# Mutating a minibinder against a Pseudomonas Knr4/Smi1-like protein

The target is a Knr4/Smi1-like domain-containing protein from Pseudomonas, or possibly one domain of it.

Target sequence: MLPYLIESAPSLSAADINRFEQALDVGFPQAFRDFYLATNGGYIDDALNGNDLLLAGFVPIKHGRVPMEQAYRELVEDAPALAGKMPFAFDEGGNYFLLSLDGPDHGKIGLWIMDTEHYHEVAHDFSAFLDRLAG

Starting binder: MEELLRRGERILEEEPDAARAFERIRDEIVRAIESGEVTREEAKAVVRELSKRHPQPKYMEPIFLLMQFLSQ

All structures and outcomes here are computed predictions rather than measurements, and real binding may differ.

## Round 1: M1P

The binder's first residue, M1, sits in a loop and has no lasting contact with the target. With proline in its place, predicted binding is essentially unchanged, and the starting design remains the incumbent, the best so far. P1 makes no contact either.

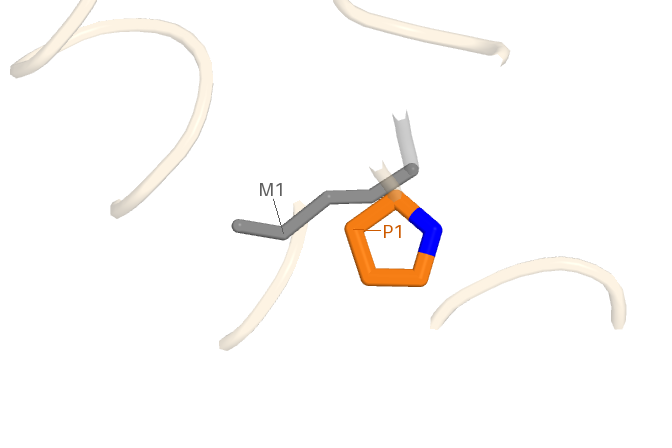
M1P, with the old side chain gray and the new one orange; target residues, blue in close-ups, are too distant to appear. In every panel, a dashed line is a polar contact in that particular model; the discussion ignores those that don't recur across predictions.

## Round 2: E3G+K58R+I63L

Binder E3 in helix 1 and K58 in helix 4 have no steady partners, while I63, also in helix 4, rests against target L54. The combination is expected to help and becomes the incumbent.

L63 only grazes L54, but R58 gains a backbone hydrogen bond with target D115. Elsewhere, binder K52 forms a salt bridge with target D46, P55 meets target E92, and P57 gains a backbone hydrogen bond with target N95. This broader interface may explain the gain, though no single mutation can be credited.

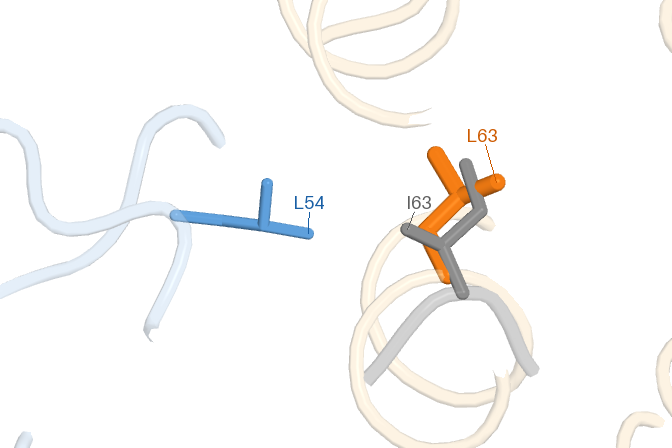
I63L beside target L54.

## Round 3: E61I

Binder E61, in helix 4, lies against target I113, H118 and H120 and hydrogen-bonds to T116, H118 and H120. Isoleucine is predicted to be strongly deleterious and is discarded.

The variant cannot be placed reliably on the target. Isoleucine has no side-chain atoms that form hydrogen bonds, so losing this polar network is the likely cause.

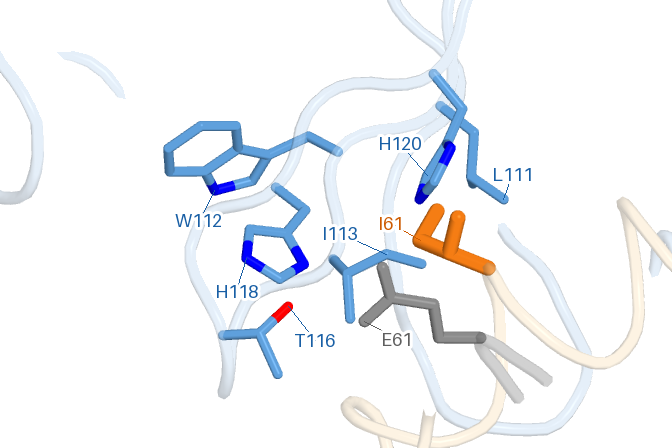
E61I, overlaid on the earlier pose, among target L111, W112, I113, T116, H118 and H120.

## Round 4: A19E

A19, in the binder's helix 2, does not engage the target. Predicted binding is improved with glutamate, and A19E joins the incumbent.

E19 has no partner either, yet binder V47 now touches target L54, and binder R48 hydrogen-bonds to the backbone of target G50. The effect appears indirect, and the contacts do not show how it arises.

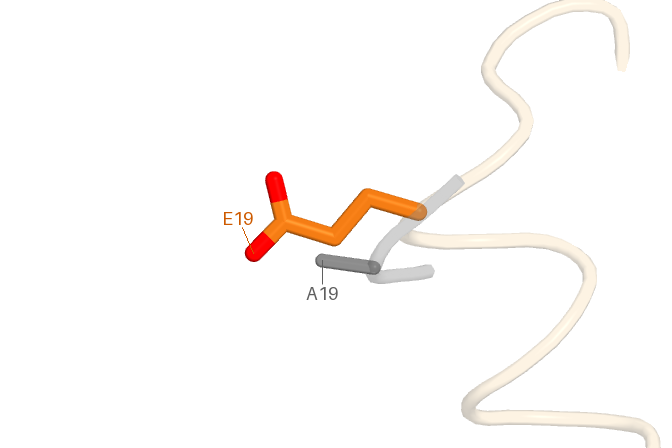
A19E, with the old binder overlaid on the new pose and no target residue nearby.

## Round 5: R48Q

From helix 3, binder R48 forms a salt bridge with target D52, bonds to the G50 backbone and leans on N51 and L54. Glutamine is predicted to destabilize the complex greatly, so arginine stays.

The binder shifts, Q48 merely brushes target E92, and binder V47 leaves target L54. Shorter and uncharged, glutamine probably cannot hold this acidic loop as arginine does.

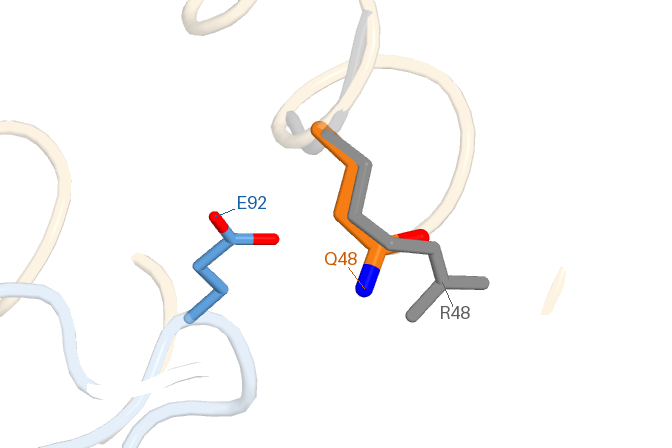
R48Q near target E92, with the old binder overlaid on the new pose.

## Round 6: K44R+S51Q+F64R

In the binder's helix 3, K44 forms a salt bridge with target D52, and S51 touches target L54. In helix 4, F64 covers target L111, H120 and V122. Together the mutations are expected to hurt badly, and none is kept.

No dependable binding arrangement emerges. F64R is a plausible culprit because it puts a charge on a largely hydrophobic patch, but its effect is not isolated.

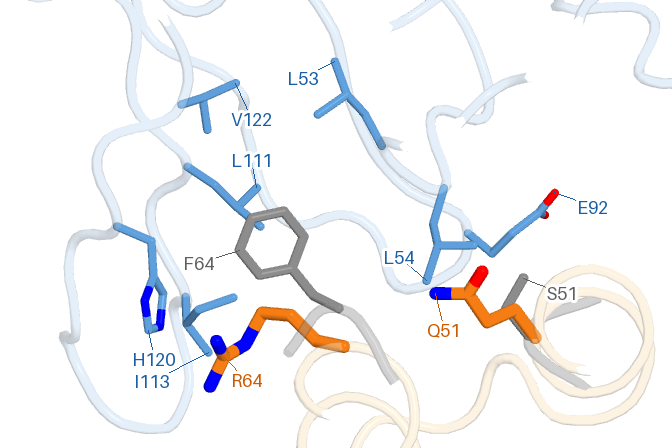
F64R and S51Q, overlaid on the earlier pose, with target L53, L54, E92, L111, I113, H120 and V122.

## Round 7: M1P+Y59N

Neither M1 at the binder's terminus nor Y59 in helix 4 has a steady target contact. The pair is predicted to be beneficial, and both enter the incumbent.

The new residues also lack partners. Binder R48 gains a hydrogen bond to the backbone of target N51, while binder V47 loses target L54. Since M1P alone is neutral in round 1, Y59N may matter more, although the background differs and the mechanism is unclear.

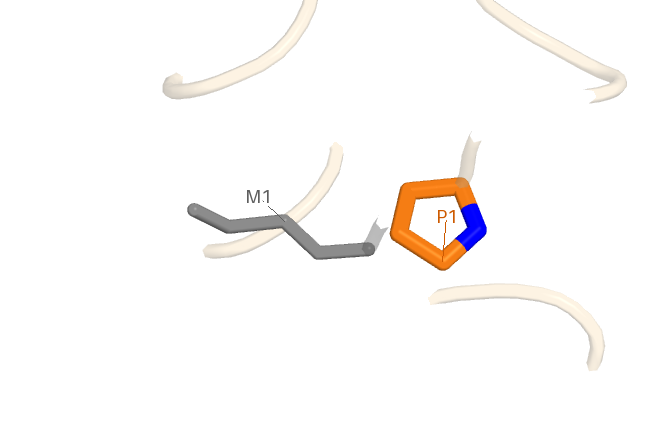
M1P, with no target residue close enough to draw.

## Round 8: E49R

Binder E49 neighbors R48 in helix 3 but has no regular target partner. Reversing its charge is predicted to be neutral, and the incumbent stands.

R49 finds no partner, which probably explains the tolerance. Binder K52 gains packing against target E92, while R48 loses target L54 and S71 loses its hydrogen bond to target D52.

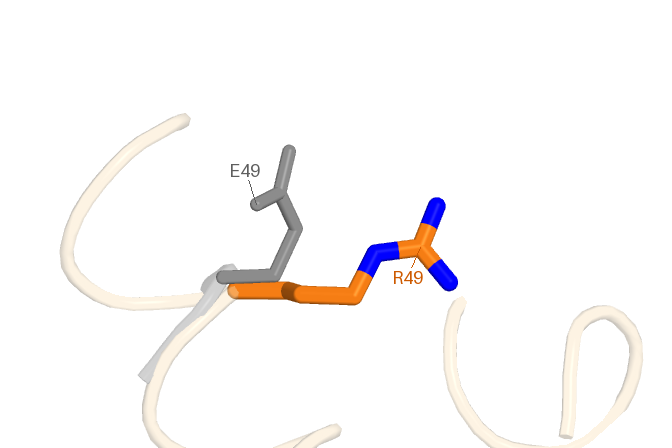
E49R, with no target residue in range.

## Round 9: M60V+M67V

Both methionines lie in the binder's helix 4: M60 contacts target L54, D91 and E92, and M67 contacts D52 and L54. Predicted binding is sharply reduced, so both are retained.

V67 keeps the same partners, but V60 touches only target D91 and G93. Binder F64 gains target L53, while the R48 and R58 hydrogen bonds and the packing of P55 against target E92 disappear. Short, branched valine probably lacks methionine's reach and suits a helix less well, and either mutation could contribute.

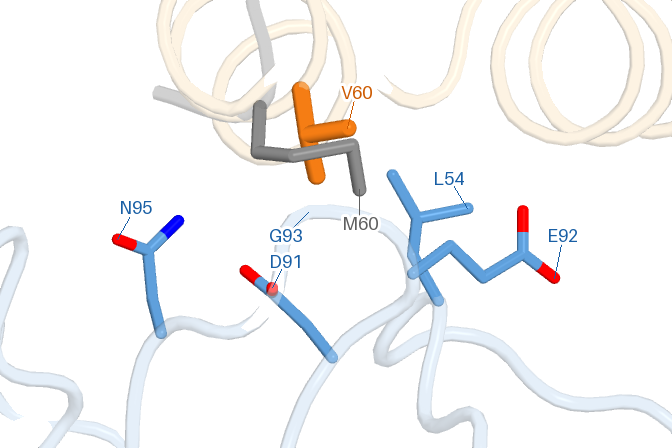
M60V with target L54, D91, E92, G93 and N95.

## Round 10: G8A+R20K

Binder G8 in helix 1 and R20 in helix 2 make no sustained target contact. These mutations are expected to make little difference and are not carried forward.

Neither new residue engages the target. Changes elsewhere seem to balance: target L54, for example, gains binder V47 and loses M60.

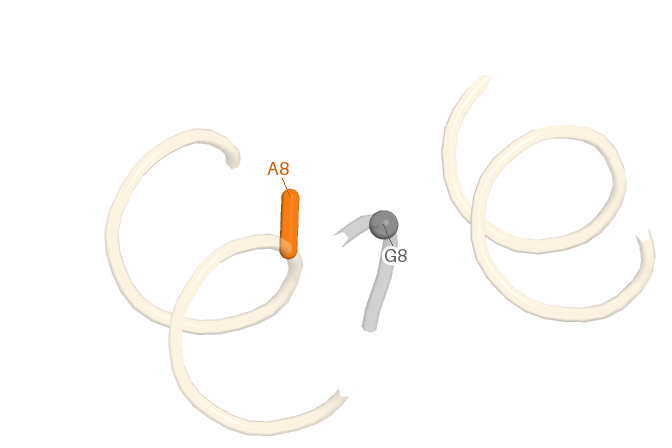
G8A, with no target residue nearby.

## Round 11: P57L+R58K

Early in the binder's helix 4, P57 touches target M114 and has a backbone hydrogen bond with N95. Binder R58 meets target D115 through packing and a backbone hydrogen bond. The pair is predicted to destabilize the complex severely and is rejected.

Both positions lose their contacts. Binder K44 gains packing against target D52, but R48 and S51 come away from target L54, and R48 from N51. Proline's rigidity may position this segment, though this round cannot separate the mutations.

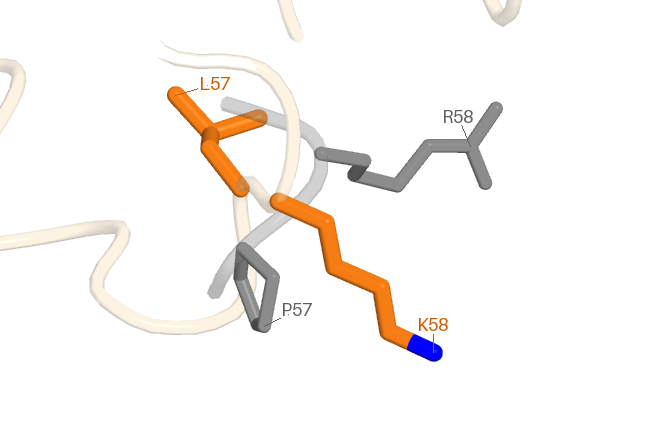
P57L and R58K, with the old binder overlaid on the new pose and no target residue in range.

## Round 12: Q56E+R58K

Binder Q56, in a loop, skims target G93, while R58 holds target D115. Predicted binding is about the same, leaving the incumbent in place.

E56 has no steady contact, and K58 preserves both the packing and the backbone bond with D115. Lysine is thus tolerated here, which points to P57L as the likelier source of the loss in round 11.

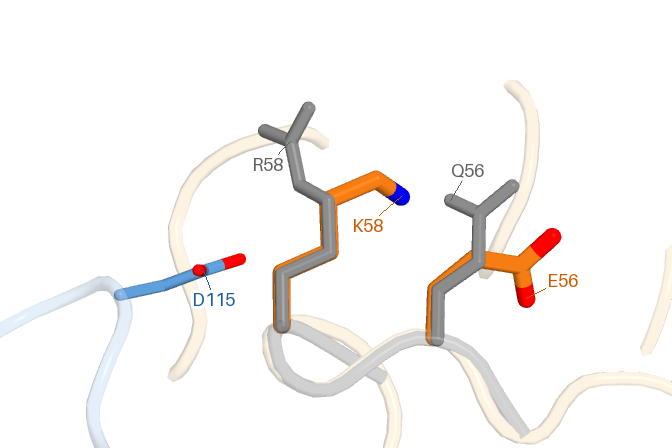
R58K and Q56E with target D115.

## Round 13: R48Q+K52E+Q68D

Binder R48 contacts target N51 and L54, and K52, a turn along helix 3, forms salt bridges with target D46 and E92. In helix 4, Q68 hydrogen-bonds to target R132. The set is predicted to be highly deleterious and is dropped.

The binder's placement becomes uncertain. R48Q is already damaging alone, and K52E probably adds repulsion from the target's carboxylates. The effect of Q68D cannot be separated.

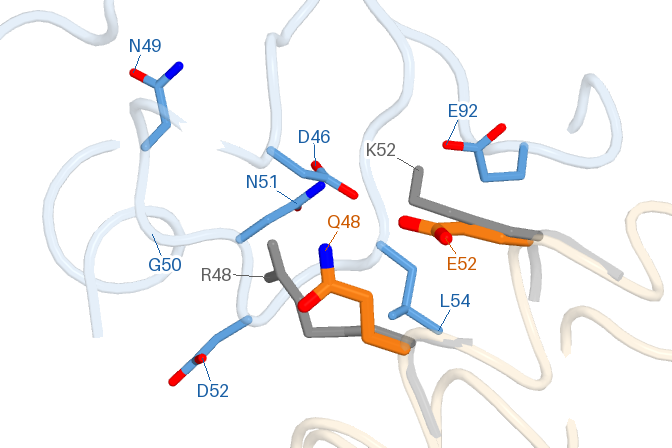
R48Q and K52E, overlaid on the earlier pose, with target D46, N49, G50, N51, D52, L54 and E92.

## Round 14: H54Y+R58E+L63Y

The binder's loop residue H54 has no steady partner, R58 engages target D115, and L63 lightly touches target L54. These mutations are expected to hurt, and the incumbent stays.

Y63 sits more fully against L54, Y54 finds no partner, and E58 hardly reaches D115. In helix 3, the R48 bond to target N51, the S51 contact with L54 and the K52 bridge to E92 are lost. Repulsion between E58 and D115 is plausible, but the bulky tyrosines may also contribute.

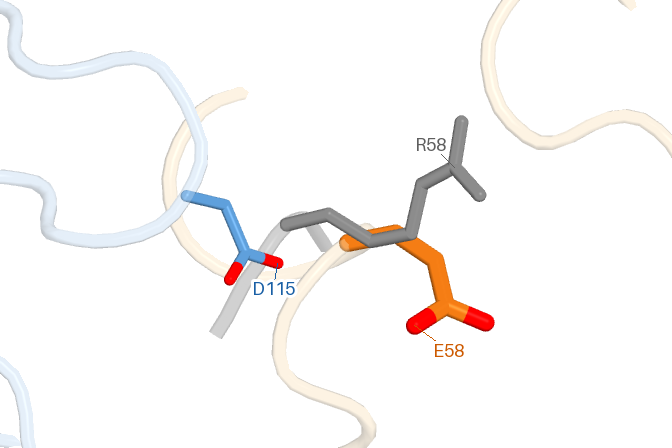
R58E beside target D115.

## Round 15: R48M+K52D+S71V

Binder R48 meets target N51 and L54, K52 pairs with target D46 and E92, and S71 in helix 4 hydrogen-bonds to target D52. Predicted binding is greatly reduced, and the variant is set aside.

There is no trustworthy bound structure to inspect. Methionine and valine give up polar groups, and aspartate would face acidic residues. As in round 13, removing positive charge from helix 3 is a likely cause.

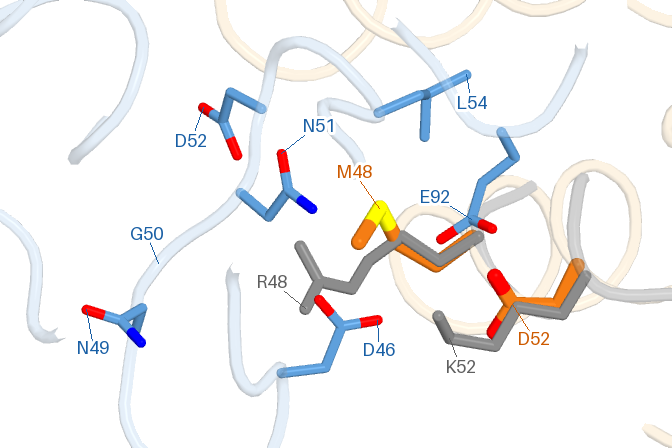
R48M and K52D, overlaid on the earlier pose, with target D46, N49, G50, N51, D52, L54 and E92.

## Round 16: R58Q

Binder R58 lies against target D115 and shares a backbone hydrogen bond with it. Glutamine is predicted to be neutral, so the incumbent keeps arginine.

Q58 loses the packing but retains the bond, and binder V47 regains target L54. A backbone interaction can survive a change of side chain, which may be why positive charge seems dispensable here.

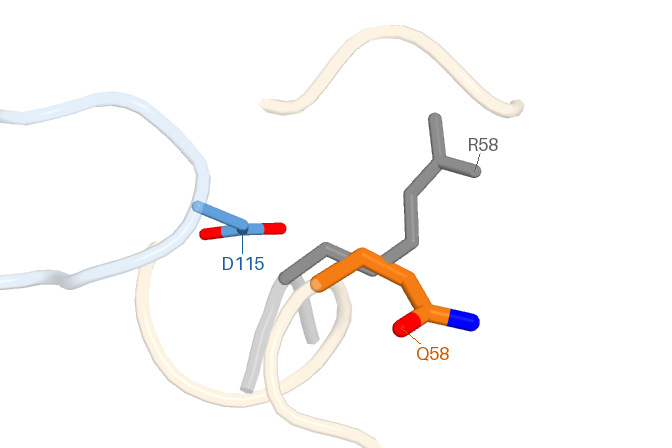
R58Q beside target D115.

## Round 17: P55D+L65D

In the loop before helix 4, binder P55 rests on target E92 and bonds backbone to backbone with G93. Binder L65, in helix 4, only grazes target H120. The pair is predicted to destabilize the complex strongly and is not adopted.

D65 still grazes H120, but D55 has no steady contact. The binder also loses the K52 bridge to target E92, the P57 contact with M114 and the R58 bond to D115. Aspartate may loosen the loop and repel E92, although a cost from L65D cannot be excluded.

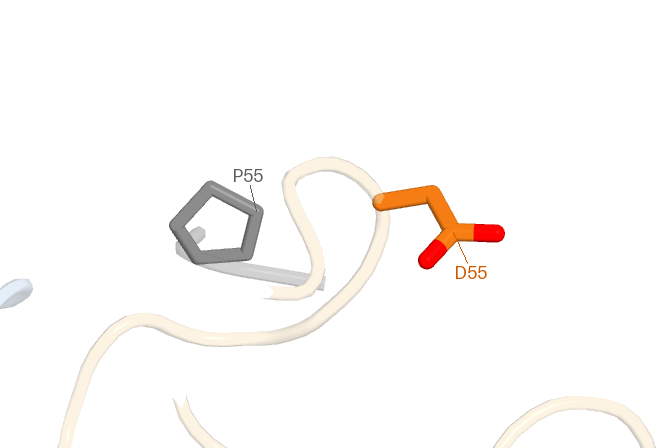
P55D, with the old binder overlaid on the new pose and no target residue nearby.

## The final design: M1P+E3G+A19E+K58R+Y59N+I63L

The incumbent from round 7 is the best design overall. Its predicted binding is much improved over the start, and its interface is modelled with confidence.

Final binder: PEGLLRRGERILEEEPDAERAFERIRDEIVRAIESGEVTREEAKAVVRELSKRHPQPRNMEPLFLLMQFLSQ

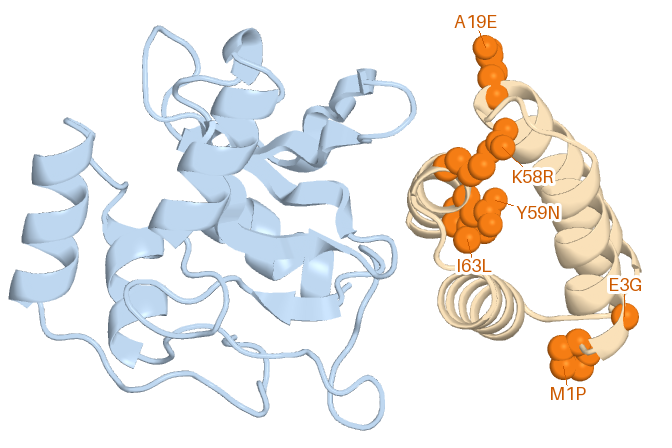
The final complex, with the target pale blue, the binder pale orange and the mutated side chains as orange spheres.

## What this target wants from a binder

The predictions favor positive side chains on the binder's helix 3, facing the target's acidic loops: K44 at D52, K52 at D46 and E92, and a long arginine at position 48 reaching N51 and L54. They also favor keeping binder P55 and P57, which probably shape the backbone for bonds to target G93 and N95. Position 58 accepts arginine, lysine or glutamine.

On helix 4, the favored design has a hydrogen-bonding glutamate at 61 for target T116, H118 and H120. It keeps long, flexible methionines at 60 and 67 around target L54, and an aromatic F64 over L111, H120 and V122. Polar Q68 and S71 bond to target R132 and D52, respectively. Only the preferences for R48 and E61 rest on single mutations; the others are inferred from combinations.

The predictions argue against acidic residues at binder positions 52, 55 and 58, a charge at 64, a hydrophobic residue at 61, and shortening R48 or both methionines. They favor preserving this core while varying positions at its edge or outside it, where all the retained mutations lie.